# A minibinder against a Flavobacterium nucleotidyltransferase family protein

A tryptophan sits on a helix of the target, a nucleotidyltransferase family protein from Flavobacterium sp., with leucines and a methionine nearby and aspartates on adjoining strands. A 79-residue minibinder covers this site with its first two helices.

Target: MIFDNKKIKENLIALCIKHNVKFLFAFGSVIRDDFDENNSDIDLIVDINIENPIEKGEHLMQFWSELEQLFHKKVDLLSSNSIKNPILKQEIENSKKLIYAA

Starting binder: NGVSLSTKKAAFRLLHKVYQQIKGTEEGKELLRLFFEELDKLLSNLEVDDEEFEEKMIELFDKIFPEFVDDAREAFANR

Predicted structure:
Amino acid sequence: MIFDNKKIKENLIALCIKHNVKFLFAFGSVIRDDFDENNSDIDLIVDINIENPIEKGEHLMQFWSELEQLFHKKVDLLSSNSIKNPILKQEIENSKKLIYAA
Amino acid sequence: NGVSLSTKKAAFRLLHKVYQQIKGTEEGKELLRLFFEELDKLLSNLEVDDEEFEEKMIELFDKIFPEFVDDAREAFANR
Repeated sequence: MIFDNKKIKENLIALCIKHNVKFLFAFGSVIRDDFDENNSDIDLIVDINIENPIEKGEHLMQFWSELEQLFHKKVDLLSSNSIKNPILKQEIENSKKLIYAA
Repeated sequence: NGVSLSTKKAAFRLLHKVYQQIKGTEEGKELLRLFFEELDKLLSNLEVDDEEFEEKMIELFDKIFPEFVDDAREAFANR
């Protein structure tokens, strides 16, 4: 998995610290056998430990751009507080993988 | 809220695209701050569904970033 590469992992940890990330989860094809390195997007959910919605939004957008630079792939990034639908939340909980925790 | 994953992805992808285009100016940064504040109010409302979320997102783009309103309509149509 792309997240197990030592250099990628070290740089990812540094980005998570920079942006006050509490949790980062991967889901979708990136954690399954059907991930296509040439065409698949990386699906991520982030919990940024910032209360102010303006500051959180700025960190979310900057973190997103830096993740795409790190992975050299398109990333779909969602904030964890946007996932409140219980059916969708359950699907993600059943198939998500923890990538970083503060 | 009752907004689907594909609708949320479309909204966040568009916002990220807008962010990349306008973050280089102080005026653009201020408009983004206003947008983030209004987006937080919308995301905190648990009663909205996909159609209401799309409508309110398009209204928000028309208010703050009118040059991106056609992009917003396209993003939600293609999700």

Every structure and outcome here is a computed prediction, not a laboratory measurement. Each mutant is made from and compared with the template, the best design so far. Replacements are always in the binder.

## Around the target's W64 and D76

The first mutant combines R to I at position 13 with E to D at position 37. R13 lies against the target's W64 and forms a salt bridge with its D76, while E37 rests on its I54. The predicted effect is a large reduction in binding. I13 still meets W64 and D76, and D37 keeps I54. Losing the positive charge beside D76 is a plausible cause, although the binder's K9 now bridges to it and neither replacement is isolated.

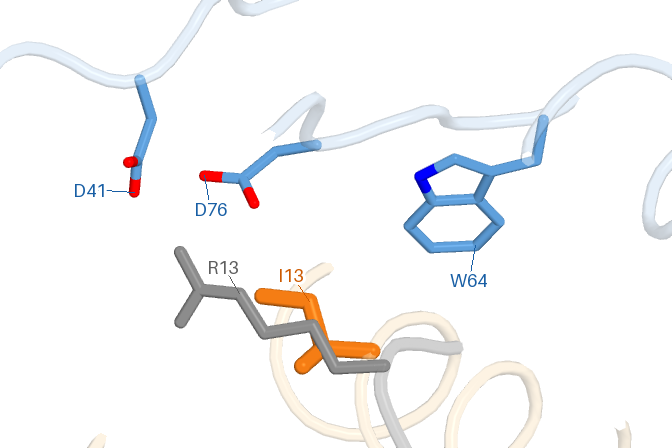
R to I at position 13, with the old side chain gray, the new one orange and the target's D41, W64 and D76 blue. Only one of the repeated predictions is pictured each time, with dashes for its possible hydrogen bonds; only those that persist from model to model count as bonds in the text.

Next come F to W at position 12 and Y to L at position 19. F12 nestles among the target's L60, W64, L78 and S82, and Y19 lies across its M61 and Q62. Calculations indicate that the pair strongly disfavors complex formation. The binder cannot be placed reliably, so explanations are guesses: tryptophan may overfill the pocket, or leucine may be a poor substitute for the ring.

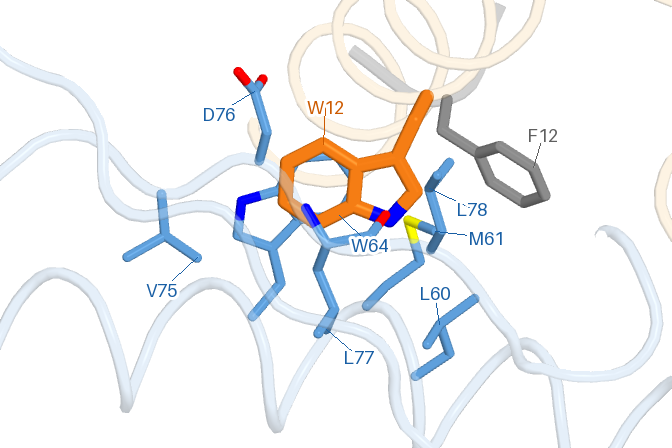
F to W at position 12, laid onto the template's pose, near the target's L60, M61, W64 and L78.

R to K at position 13 revisits the arginine touching the target's W64 and D76. This mutant ranks about level with the template for predicted binding. K13 keeps the salt bridge but leaves W64, suggesting that charge matters more here than contact with the ring.

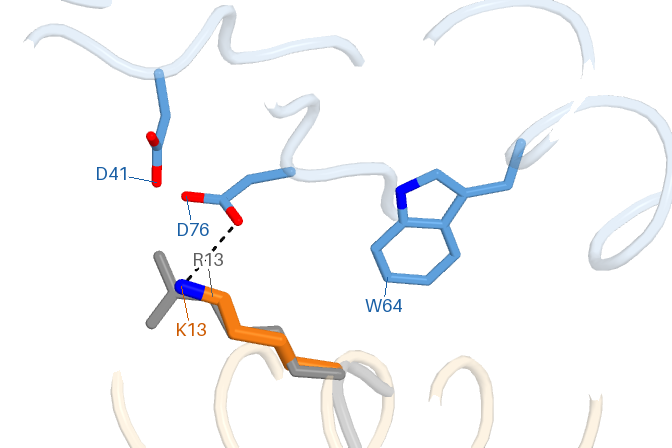
R to K at position 13, with the target's D41, W64 and D76.

## The second helix, facing the target's P53 and I54

F to K at position 36 replaces a ring that covers the target's I54, G57, E58 and M61. According to the prediction, the binder holds the target about as well as before. K36 meets the target's P53 instead, while the binder's K29 and L32 take up I54 and G57. This rearrangement may compensate for the missing ring.

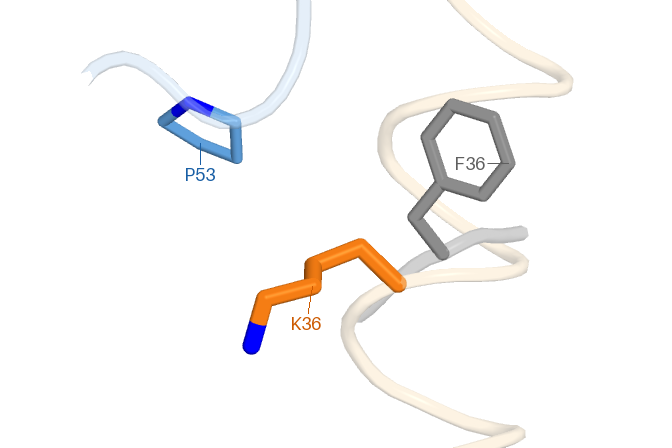
F to K at position 36, with the old binder laid onto the new pose, beside the target's P53.

The next mutant pairs L to Y at position 15 with D to E at position 40. L15 contacts the target's M61, and D40 its P53. Against the template, it loses on predicted affinity. Y15 only grazes M61, E40 hydrogen-bonds to the target's S79, and the binder's R33 and F36 both let go of the target's E58. The larger side chains may disturb how the helices sit, though either could be responsible.

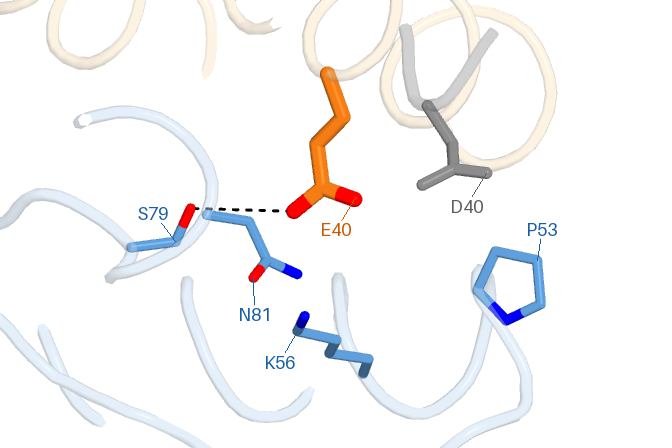
D to E at position 40, with the target's P53, K56, S79 and N81.

E to L at position 37 changes the glutamate resting on the target's I54. In this binder, it boosts predicted binding, and the mutant becomes the template. L37 only brushes the target's P53 and I54, so the benefit may come from removing a charge beside nonpolar residues more than from new packing.

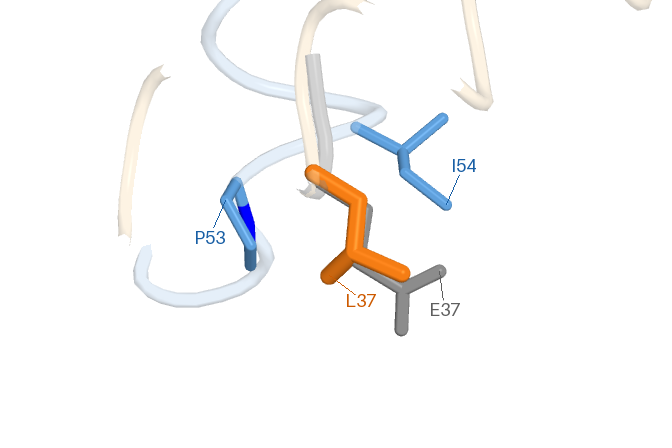
E to L at position 37, with the target's P53 and I54.

## The rim of the interface

Y to H at position 19 comes with Q to A at position 20. In the template, Y19 touches the target's M61, and Q20 hydrogen-bonds to its S65. The computed effect on binding is essentially nil. H19 keeps M61 and hydrogen-bonds to the target's E58, which loses its bridge to the binder's R33, while A20 has no lasting partner. Gains and losses may cancel.

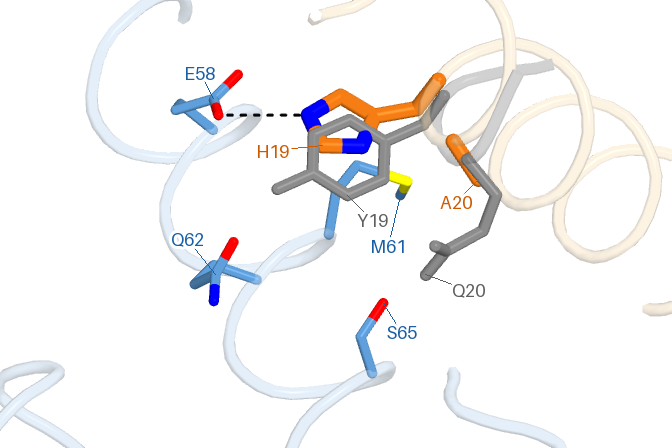
Y to H at position 19 and Q to A at position 20, with the target's E58, M61, Q62 and S65.

Next are I to V at position 22, which makes no consistent contact with the target, and L to G at position 46, a loop residue that skims the target's K84. Calculations indicate that the pair favors complex formation, and both are carried forward. Neither new residue settles against the target, but the binder's N1, L5 and E47 gain contacts with the target's N85, F27 and K84, respectively. A more flexible loop might allow this, but the credit cannot be divided.

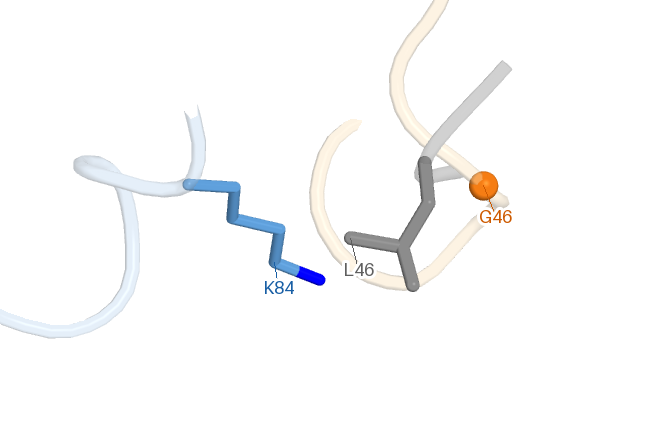
L to G at position 46, with the target's K84.

## Along the target's strands and S82

F to L at position 12 returns to the pocket formed by the target's L60, W64, L78 and S82. The mutant ranks below the template for predicted binding. L12 retains W64 and L78 but no longer reaches L60 or S82. Together with the tryptophan mutant, this suggests a pocket sized for phenylalanine.

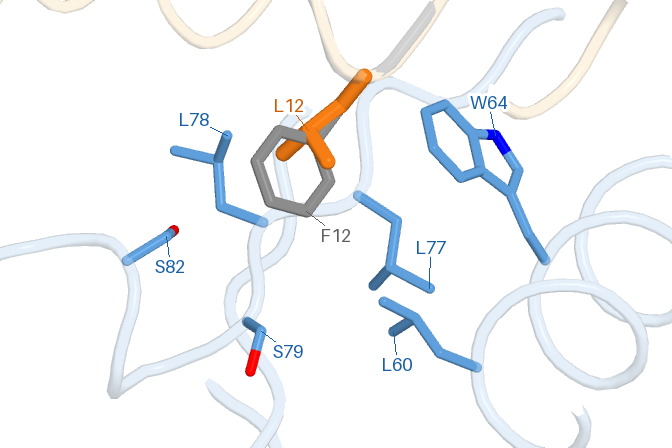
F to L at position 12, with the target's L60, W64, L78 and S82.

K to L at position 8 replaces a lysine that hydrogen-bonds to the backbone of the target's S82. The prediction has the binder holding the target better, so this becomes the template. L8 rests against S82 without the hydrogen bond. A moderately sized nonpolar side chain probably suits the surroundings, near the target's L78 and L88, better than a charge that is costly to shield from water.

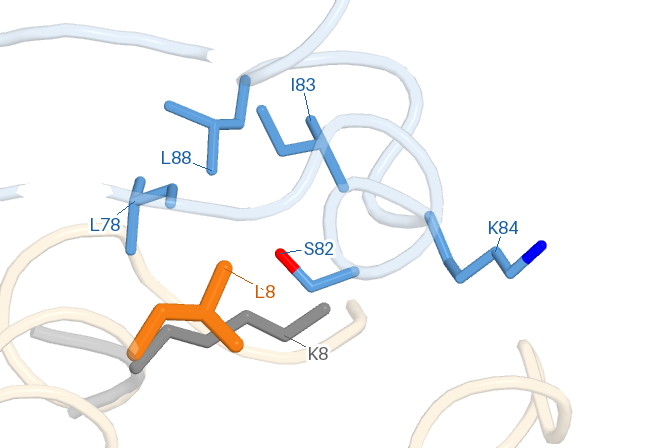
K to L at position 8, with the target's L78, S82, I83, K84 and L88.

L to F at position 8 is then paired with R to K at position 13. L8 touches the target's S82, and R13 bridges to its D76. This mutant loses to the template on predicted affinity. Yet F8 adds the target's L88 and K13 adds a bridge to its D41, so the contacts do not explain the loss. Since K13 alone is neutral in the starting binder, the bulky ring is the likelier cause.

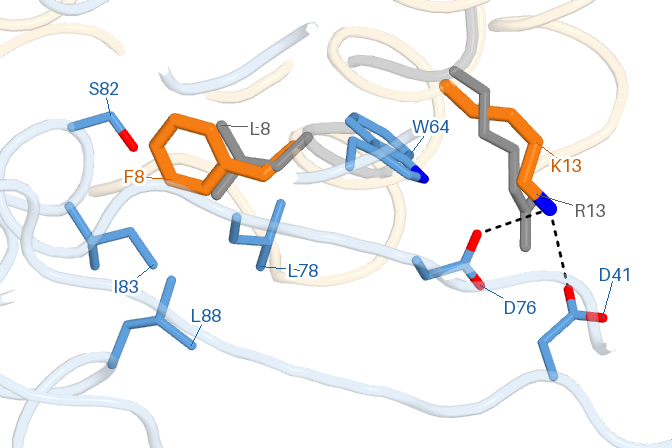
L to F at position 8 and R to K at position 13, with the target's D41, D76, S82 and L88.

K to R at position 9 comes with S to T at position 44. K9 forms salt bridges with the target's D43 and D76, and S44 lightly touches its K84. The pair leaves predicted binding about unchanged. R9 keeps both bridges, and T44 just reaches the target's N81 and K84. Either positive side chain appears to satisfy the aspartates.

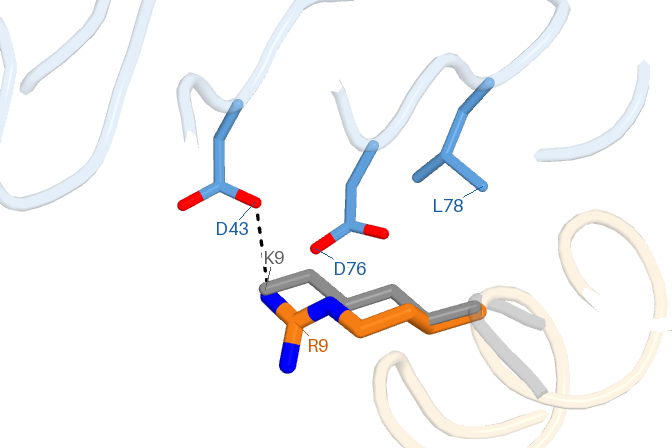
K to R at position 9, with the target's D43, D76 and L78.

## Across the target's helices

The next replacements are H to V at position 16 and R to Q at position 33. H16 lies against the target's M61 and W64 and hydrogen-bonds to its S65, while R33 touches its I54 and bridges to its E58. The predicted effect is reduced binding. The nonpolar contacts survive, but both polar links vanish, as does the bond from the binder's Q20 to S65. Other mutants lose the E58 bridge without penalty, which points tentatively to S65.

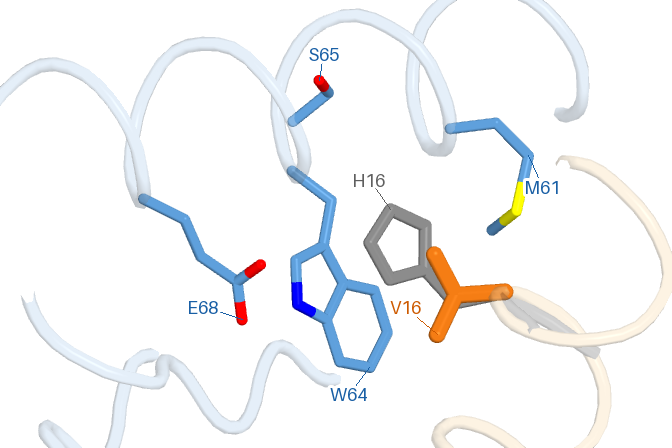
H to V at position 16, with the target's M61, W64, S65 and E68.

L to G at position 37 removes the side chain brushing the target's P53 and I54. Calculations indicate that this is roughly neutral toward complex formation. G37 makes only faint contact with I54, supporting the idea that leucine's advantage comes from the absence of glutamate.

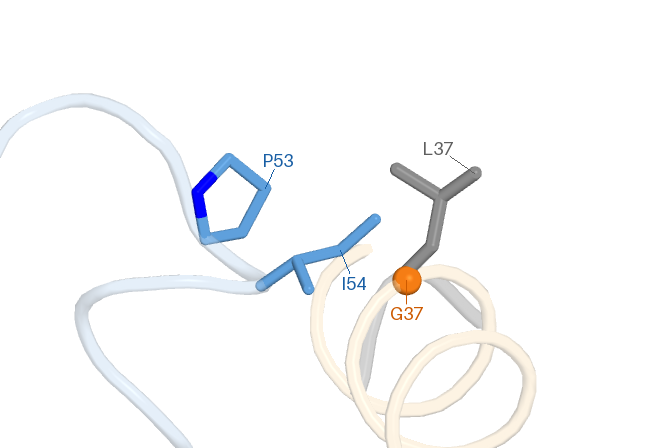
L to G at position 37, with the target's P53 and I54.

L to R at position 5 is combined with Y to V at position 19. L5 sits against the target's F27 and L88, and Y19 against its M61. The mutant ranks far below the template for predicted binding, and no trustworthy arrangement of the complex emerges. Arginine may clash with a nonpolar patch, or valine may cover M61 poorly. Both mutants with an aliphatic residue at position 19 fare badly, but each carries another suspect.

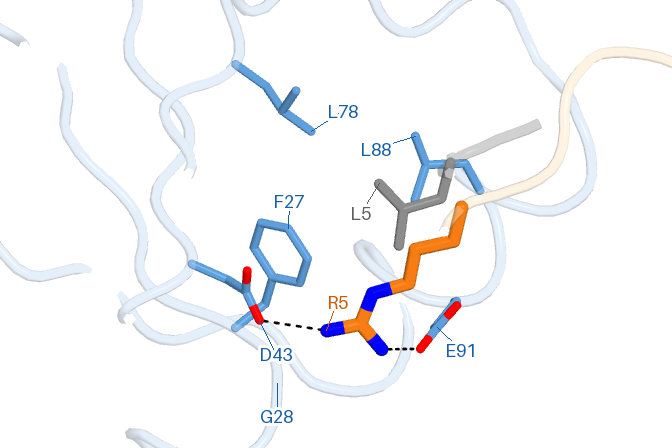
L to R at position 5, with the target's F27, D43, L78, L88 and E91.

H to R at position 16 changes the histidine contacting the target's M61, W64 and S65. According to the prediction, the binder is no better or worse at holding the target. R16 keeps those partners and adds a salt bridge to the target's E68, perhaps offset as the binder's R33 loses E58 and its F36 loses M61.

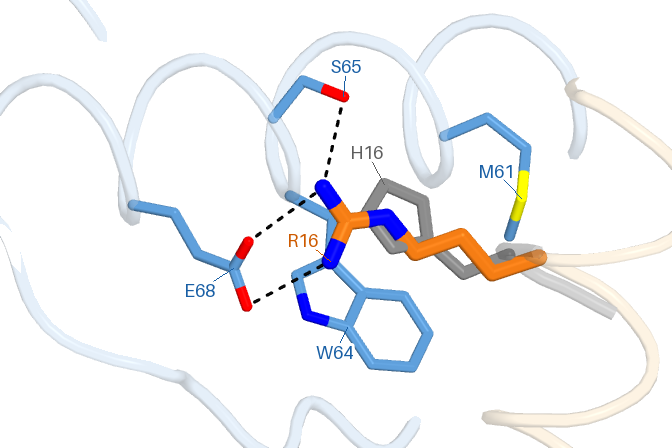
H to R at position 16, with the target's M61, W64, S65 and E68.

## What this target wants

The best design carries K to L at position 8, I to V at position 22, E to L at position 37 and L to G at position 46. Its predicted binding is far better than that of the starting binder, and its interface is modelled with confidence.

Final binder: NGVSLSTLKAAFRLLHKVYQQVKGTEEGKELLRLFFLELDKLLSNGEVDDEEFEEKMIELFDKIFPEFVDDAREAFANR

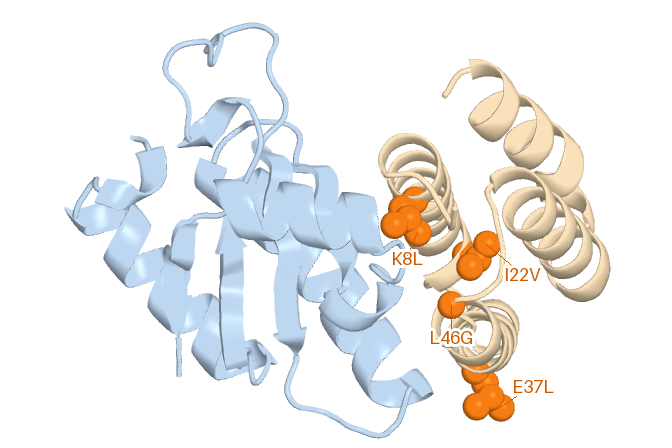
The final complex, with the target pale blue, the binder pale orange and the side chains that differ from the start as orange spheres.

The predictions favor a first helix centered on phenylalanine at position 12, beside the target's W64, with leucine at position 8 and positive side chains at 9 and 13 facing the target's aspartates. Histidine or arginine at 16 can both cover W64 and hydrogen-bond to the target's S65. Evidence from paired replacements, which is less certain, supports leucines at 5 and 15, a ring at 19, and valine at 22 together with glycine at 46.

The second helix appears more forgiving, tolerating lysine at 36 and either leucine or glycine at 37. The predictions argue against an acid at 37 and resizing F12, and more tentatively against a bulky ring at 8, a charge at 5, or giving up the polar links at 13 and 16.